# A nanobody against a WD40 repeat-like protein from Rhizoctonia solani

Target sequence: MVVHEGHTDTINSVTFSPDGKSVVSGSDDNTVRMWNANSSSPIGEPLEGHSSYVQSVSYSPLGNLIASGSWDNTIRLWDPSTGQQSGDILKGDHTFFSVAFAPDAKLIASGGGSSYSPTGSAVQLWDVQTRKAALILT

Starting nanobody, numbered sequentially along the chain: QVQLVESGGGLVQAGGSLRLSCVVSGSISKKAIMGWYRQAPGKQRELVAAINPADPTFYVDSVKGRFTISKDNAKKTVYLQMNSLKPEDTADYFCNLEDYGLPRTSVWGQGTQVTVSS

A model of the two together, with the target as the first chain:
Amino acid sequence: MVVHEGHTDTINSVTFSPDGKSVVSGSDDNTVRMWNANSSSPIGEPLEGHSSYVQSVSYSPLGNLIASGSWDNTIRLWDPSTGQQSGDILKGDHTFFSVAFAPDAKLIASGGGSSYSPTGSAVQLWDVQTRKAALILT
Amino acid sequence: QVQLVESGGGLVQAGGSLRLSCVVSGSISKKAIMGWYRQAPGKQRELVAAINPADPTFYVDSVKGRFTISKDNAKKTVYLQMNSLKPEDTADYFCNLEDYGLPRTSVWGQGTQVTVSS
């Protein structure tokens, strides 16, 4: 007998894997979770590391990474095959309300919160390979 | 309706300290970010510090190590502790609240003046 536990707070974002076989979700419970799209059962353990709400998730078109944007001022990258954080954390000076992979999977675009932060109202691009900010779009 | 009332400003000698308070009245959600801004005469209002609900803080470079933002949720109060004050810190200081709950709200206080003399 297996007991499955879902998110314990608001789910802010969901998206499919590129092959359509799984779903990833981000929640105010500070976790990212993966689900089997066919059976609705969880895949593995919750992805833990964020210290605040996970507002947005995106799945790489290559199927090899999940990105999560959080109120903890970070974007984290996860390996869906291991459930482990992949590489360095992308650190900002603002809440990340939205993240999205580019179609070629080489960049992540992010958008932030209010005028509280100097960069929060701009679109920022991140190089996936280097884990570094690449460009601010104004 | 949410309202913000600032206090704690005044005249202080360079090198001195002040603590600003911002008291929130009304209901706010768990998704509210609060911050302090300042505006010197003839200048644009600029962010000084912000605190989000899970405690990541932000500081503009010119105040890092000298100013500390904090909150007391029981008193619905946000503080700005200002140490090692410089004449260039002279400004009107405003509290702001951005509540990303439903409904989304943005509220400003009326400000409190800080004057740092040399």
């Amino acid at each position: 007998m297996v007991v499955h536990e879902g998110h314990t707070d608001t789910i802010n974002s969901v998206t499919f894997s590129p092959d359509g076989k799984s779903v990833v979700s981000g929640s105010d419970d500070n976790t990212v979770r993966m689900w089997n799209a066919n059976s609705s059962s969880p895949i593995g353990e919750p992805l833990e590391g964020h210290s605040s709400y996970v507002q947005s998730v995106s799945y790489s078109p290559l199927g090899n990474l999940i990105a999560s944007g959080s109120w903890d001022n970070t974007i984290r990258l996860w390996d869906p095959s291991t459930g482990q954080q992949s590489g360095d954390i992308l650190k900002g000076d603002h809440t990340f309300f939205s993240v999205a992979f580019a179609p070629d999977a080489k960049l992540i675009a992010s958008g932030g919160g209010s005028s509280y932060s100097p960069t929060g109202s701009a679109v920022q691009l991140w190089d996936v390979q280097t884990r570094k900010a690449a460009l601010i779009l104004t | 309706q949410v309202q913000l009332v600032e206090s704690g400003g005044g005249l202080v000698q360079a090198g001195g300290s002040l603590r600003l308070s911002c008291v929130v009245s009304g209901s706010i959600s768990k998704k509210a970010i609060m911050g302090w801004y300042r505006q010197a005469p003839g200048k644009q209002r600029e962010l000084v510090a912000a605190i989000n609900p899970a405690d990541p803080t932000f500081y503009v470079d010119s105040v890092k190590g000298r100013f500390t933002i904090s909150k007391d949720n029981a008193k619905k109060t946000v503080y700005l502790q200002m140490n090692s004050l410089k004449p260039e810190d002279t400004a009107d200081y405003f509290c702001n609240l951005e509540d990303y709950g439903l409904p989304r709200t943005s509220v400003w206080g009326q400000g409190t003046q800080v004057t740092v003399s040399s």

All structures and binding outcomes here are predictions from modeled interfaces, not measurements.

## The CDR3 and CDR1 contacts

What happens when the nanobody's CDR3 receives N96->Y and L97->Y?

Prediction: The pair is predicted to be harmless, and the starting design remains the parent sequence. N96 hydrogen-bonds to and rests against target Y116, whereas Y96 lies against target S115. Position 97 goes from grazing target Y116 to no stable contact. Binder K31 loses its bond to target Q55, but new hydrogen bonds from binder E98 and Y100 to target S115 may compensate.

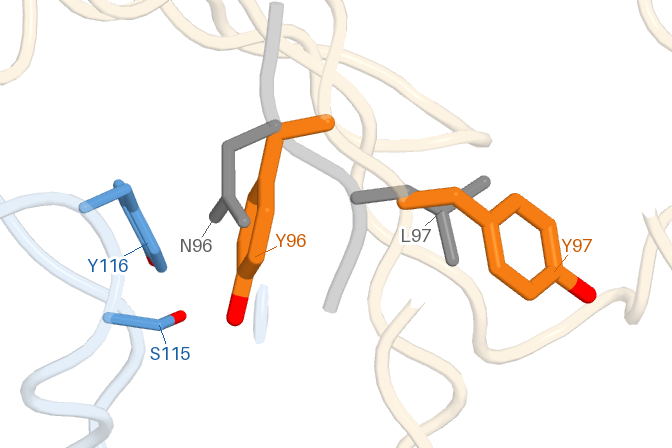
N96->Y and L97->Y near target S115 and Y116, with old side chains gray, new ones orange and target residues blue. In every panel, a dashed line is a polar contact in that particular model; the text follows the consensus of the predictions, so the two can differ.

How does a variant with I33->R in CDR1 and Y100->R in CDR3 fare?

Prediction: It is predicted to bind more weakly and is not kept. In the parent sequence, I33 lies against target W71 and Y116, and Y100 against target W71 and F97. Charged arginines may suit this aromatic surface poorly, but the variant cannot be placed reliably, so its contacts are unknown.

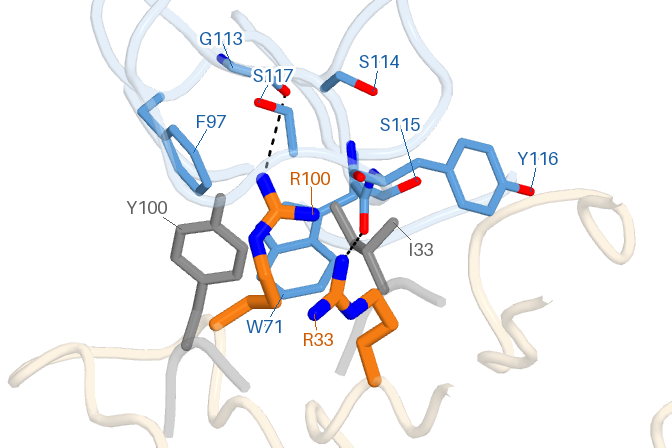
I33->R and Y100->R near target W71, F97 and Y116.

What does K31->L in CDR1 do on its own?

Prediction: Predicted affinity falls, so K31 stays. The lysine forms a salt bridge with target D28, hydrogen-bonds to target N12 and Q55, and runs alongside target Y53 and W71. No dependable binding arrangement emerges for the variant, but leucine cannot supply those polar bonds, which probably explains the loss.

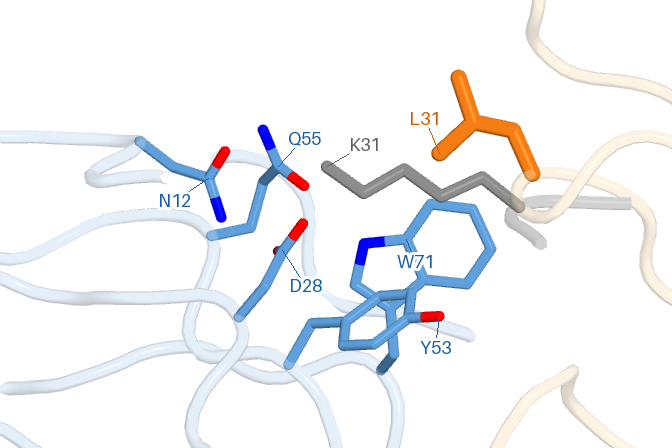
K31->L with target N12, D28, Y53, Q55 and W71.

## CDR2 and the surface around target N73 and Y116

How does the complex respond to A50->D in CDR2?

Prediction: Predicted affinity is about the same, and the parent sequence is retained. A50 sits against target Y116, while the charged D50 finds no lasting partner. The nanobody shifts, separating binder I33 from target Y116 and binder F58 from target P118. These losses do not explain the neutral result.

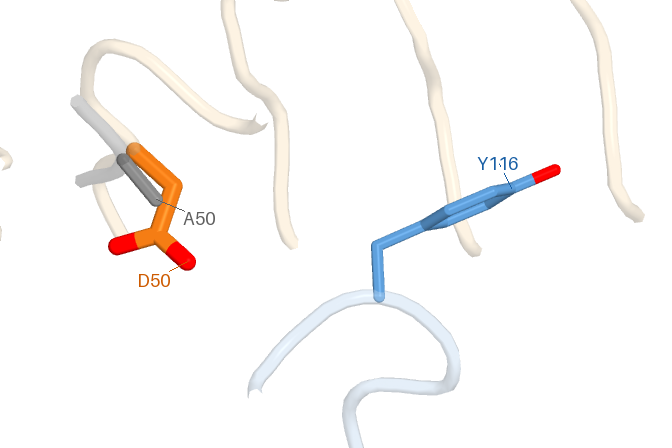
A50->D beside target Y116.

What follows from N52->Q together with P56->L in CDR2?

Prediction: Predicted affinity is much higher, and this variant becomes the parent sequence. N52 hydrogen-bonds only to the backbone of target W71. Glutamine, one methylene longer, keeps that bond, adds bonds to target N73 and Y116, and leans on Y116. L56 covers target D72 and N73, as proline does. Binder P53 gains contact with target Y53, while binder F58 leaves target P118. The extra reach is a plausible cause, though this variant cannot separate the two replacements.

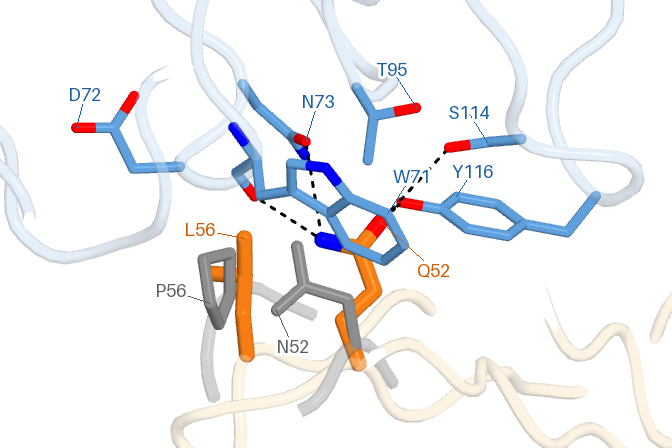
N52->Q and P56->L with target W71, D72, N73 and Y116.

What is the effect of F58->V in CDR2?

Prediction: The replacement is predicted to be helpful and joins the parent sequence. F58 rests on target Y116, whereas valine only brushes target N73, D93 and Y116. Binder framework residue Y37 now meets target Y116 and hydrogen-bonds to its backbone, while binder Y100 loses hold of target G113. The smaller side chain may let the target tyrosine settle more comfortably.

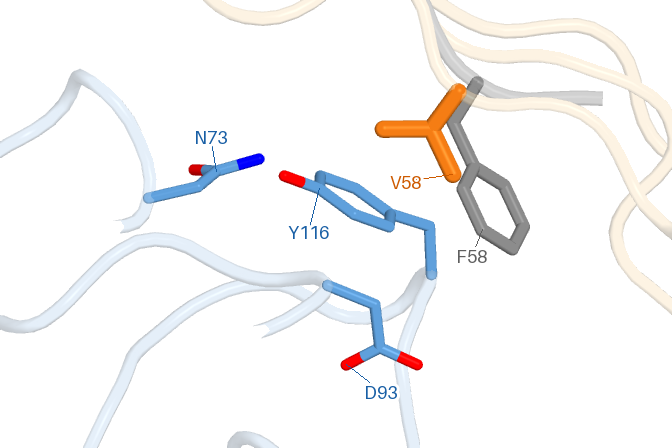
F58->V near target N73, D93 and Y116.

## The aromatic patch at target W71

How do N96->Q and Y100->T in CDR3 affect binding?

Prediction: Predicted affinity falls sharply, and neither is kept. Position 96 only skims target S115 with either side chain. Y100 lies against target W71 and F97, but the short threonine hardly reaches W71. Lost aromatic packing is the likelier cause, despite a new hydrogen bond from binder E98 to target S115.

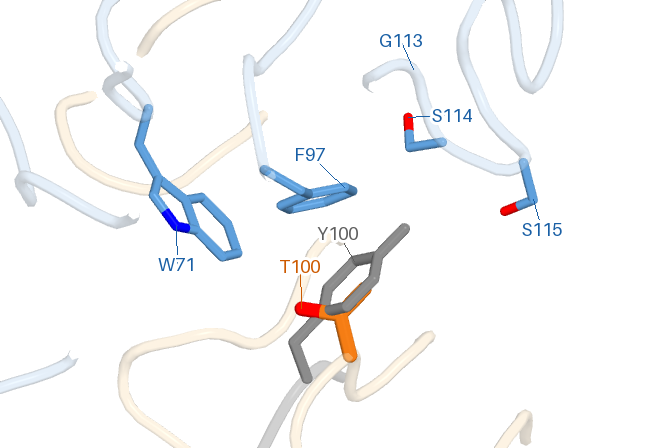
Y100->T with target W71, F97 and S115.

What about K31->L combined with E98->F in CDR3?

Prediction: The pair is predicted to be harmful and is dropped. L31 keeps lysine's contact with target Y53 and W71 but lacks its bonds to target N12, D28 and Q55. F98 presses on target S115, which E98 only grazes. Binder A54 and Y100 gain contacts, and binder Y37 loses its hydrogen bond. As with K31->L alone, the missing polar bonds probably matter most.

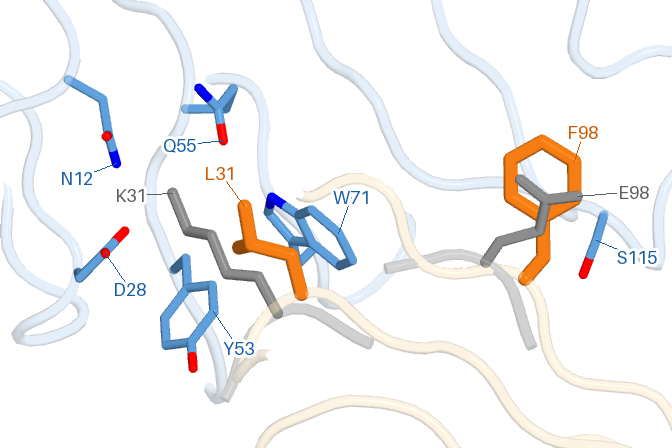
K31->L and E98->F with target N12, D28, Q55 and S115.

## The hydrogen bonds of CDR2

What results from A32->P in CDR1 with Q52->N in CDR2?

Prediction: This variant is predicted to bind much more weakly, so the parent sequence stands. Neither residue at 32 steadily touches the target. N52 keeps the bond to target W71's backbone but gives up target N73 and Y116. Binder K30 also loses its salt bridge to target D28, and binder Y37 its packing on target Y116, while binder V58 reaches target P118. Either replacement could be responsible.

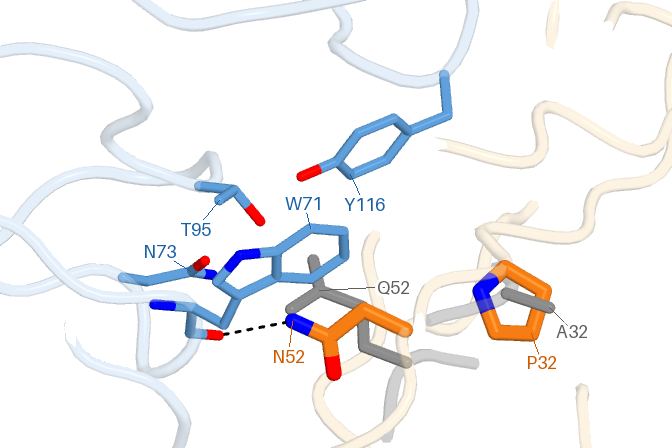
A32->P and Q52->N, with target W71, N73 and Y116.

And what does Q52->N do alone?

Prediction: Predicted affinity is again much lower, and Q52 stays. Asparagine still bonds to target W71's backbone but misses target N73 and Y116. This replacement is enough for a large loss, suggesting that the amide needs glutamine's length to bridge all three partners.

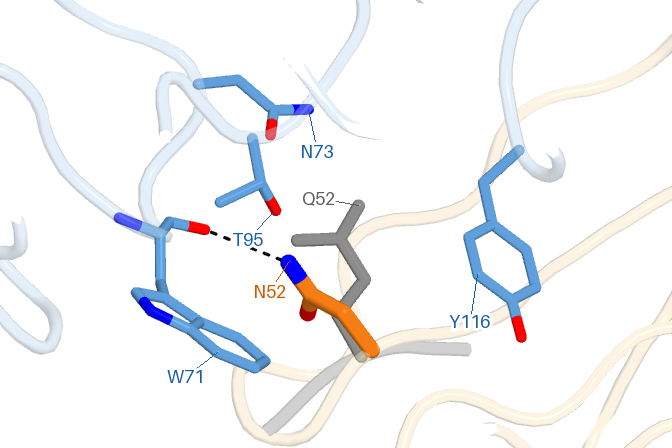
Q52->N with target W71, N73 and Y116.

How does CDR2 respond to A50->G and L56->D?

Prediction: Together they are predicted to destabilize the complex greatly, and both are discarded. G50 loses most of alanine's contact with target Y116. D56 only brushes target W71, D72 and N73, and may be repelled by D72, which leucine covers. Binder Q52 loses its bonds to target W71 and Y116, and binder Y37 its bond too. New contacts from binder K30, G35 and Y100 apparently cannot compensate.

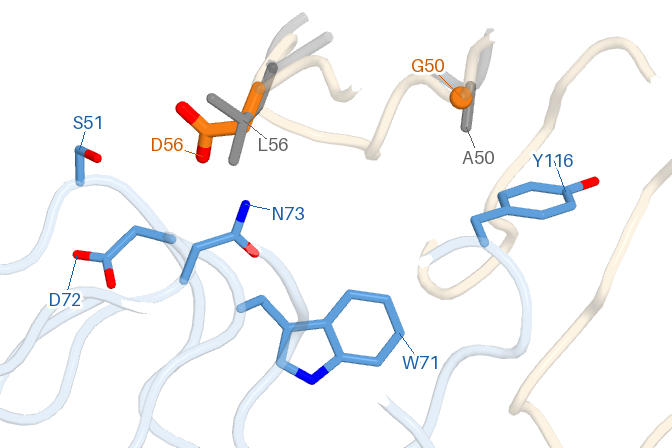
A50->G and L56->D near target W71, D72, N73 and Y116.

## CDR1 and its neighboring loops

What happens with K31->R and I33->V in CDR1?

Prediction: Predicted affinity is lower, and the variant is set aside. R31 keeps lysine's contacts with target N12, D28, Y53 and W71 but not the hydrogen bond to target Q55. V33 touches target W71 and Y116, as isoleucine does, though with one carbon fewer it may fill the space less well. Either replacement could account for the decline.

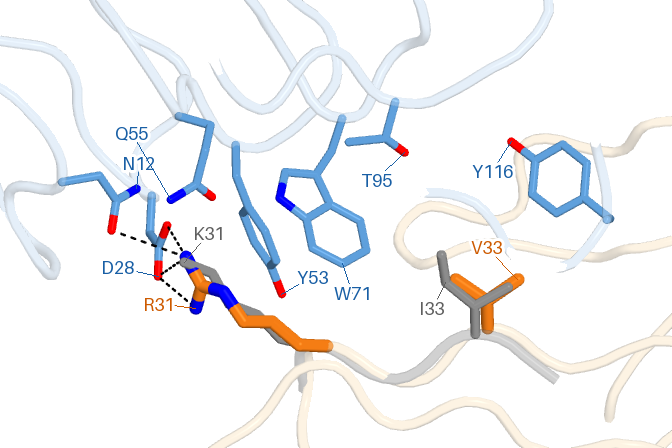
K31->R and I33->V with target D28, Q55, W71 and Y116.

How does I33->L fare alongside L56->K?

Prediction: Predicted affinity falls steeply, leaving the parent sequence unchanged. L33 preserves packing on target W71 and Y116 and adds a backbone hydrogen bond to Y116. K56 loses leucine's close fit to target D72 and N73, despite a charge complementary to D72. Binder G35, P53 and N96 gain contacts, but binder Y37 loses its bond and binder Q52 its bonds to target W71 and N73. Position 56 is the likelier cause, perhaps because leucine steadies Q52.

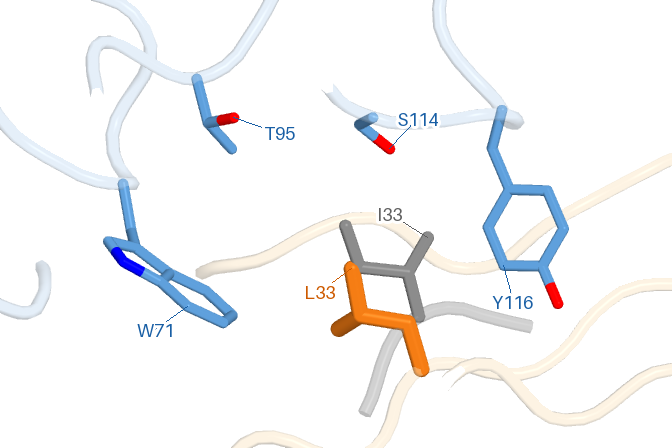
I33->L with target W71, T95, S114 and Y116.

What comes of K31->R with S106->D in CDR3?

Prediction: The pair is predicted to stabilize the complex and enters the parent sequence. R31 again keeps the salt bridge to target D28 and lysine's other contacts, except target Q55. Position 106 has no regular target contact before or after. Binder I33 now touches target S114 and binder E98 hydrogen-bonds to target S115, while binder Y37 loses its bond to target Y116. Neither replacement can be credited alone, but the result casts suspicion on V33 in the earlier arginine variant.

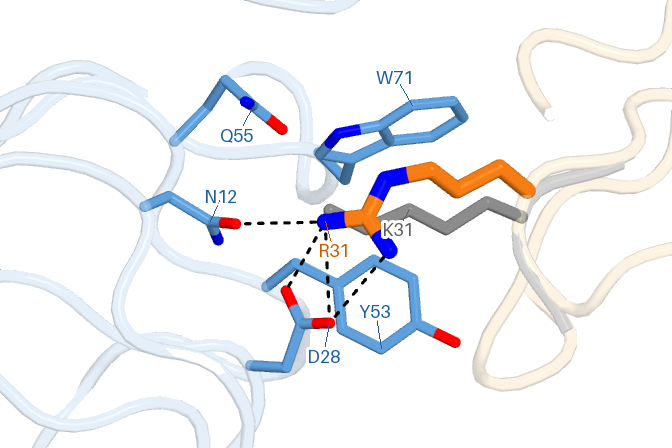
K31->R with target N12, D28, Y53, Q55 and W71.

What is the effect of R31->K with L56->A?

Prediction: Predicted affinity is far lower, and neither is adopted. K31 regains target Q55, but A56 loses leucine's contact with target D72 and N73. Binder Q52 loses its bond to target W71 and its packing on Y116, gaining a bond to target T95. Binder Y37 recovers its bond, and binder I33 leaves target S114. Since lysine serves well in earlier parent sequences, alanine is probably the main cause.

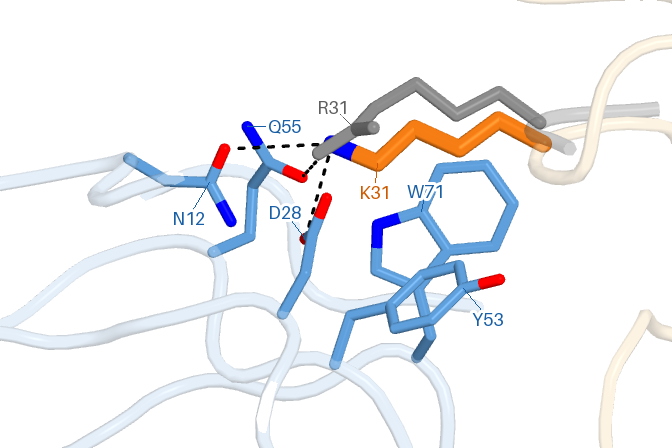
R31->K with target N12, D28, Y53, Q55 and W71.

## The whole interface

The best design carries K31->R, N52->Q, P56->L, F58->V and S106->D. It is predicted to bind much more tightly than the starting nanobody, with a confidently modeled interface.

Its sequence: QVQLVESGGGLVQAGGSLRLSCVVSGSISKRAIMGWYRQAPGKQRELVAAIQPADLTVYVDSVKGRFTISKDNAKKTVYLQMNSLKPEDTADYFCNLEDYGLPRTDVWGQGTQVTVSS

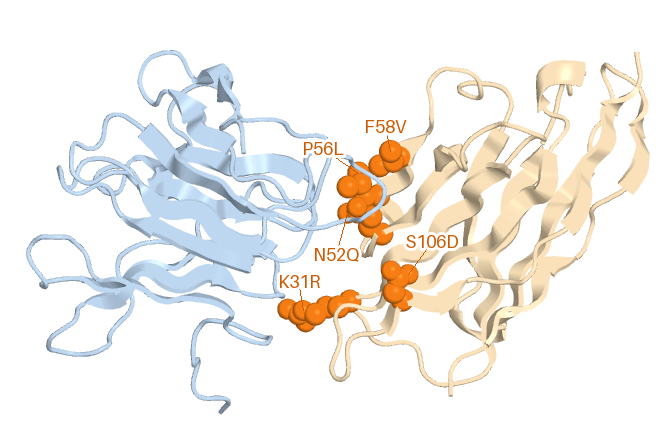
The final complex, with the target pale blue, the binder pale orange and side chains that differ from the start as orange spheres.

The predictions favor positive charge in CDR1, with binder K30 pairing with target D9 and D28, and lysine or arginine at 31 pairing with D28. They favor binder I33 and Y100 against the target's aromatic W71, Y116 and F97. In CDR2 they favor glutamine at 52 to bridge target W71, N73 and Y116, leucine at 56 over target D72 and N73, and valine rather than phenylalanine at 58.

The clearest replacements to avoid are leucine at 31 and asparagine at 52, each predicted to be harmful alone. Alanine or a charged residue at 56, valine or arginine at 33, and threonine or arginine at 100 also appear unfavorable, though only as members of pairs.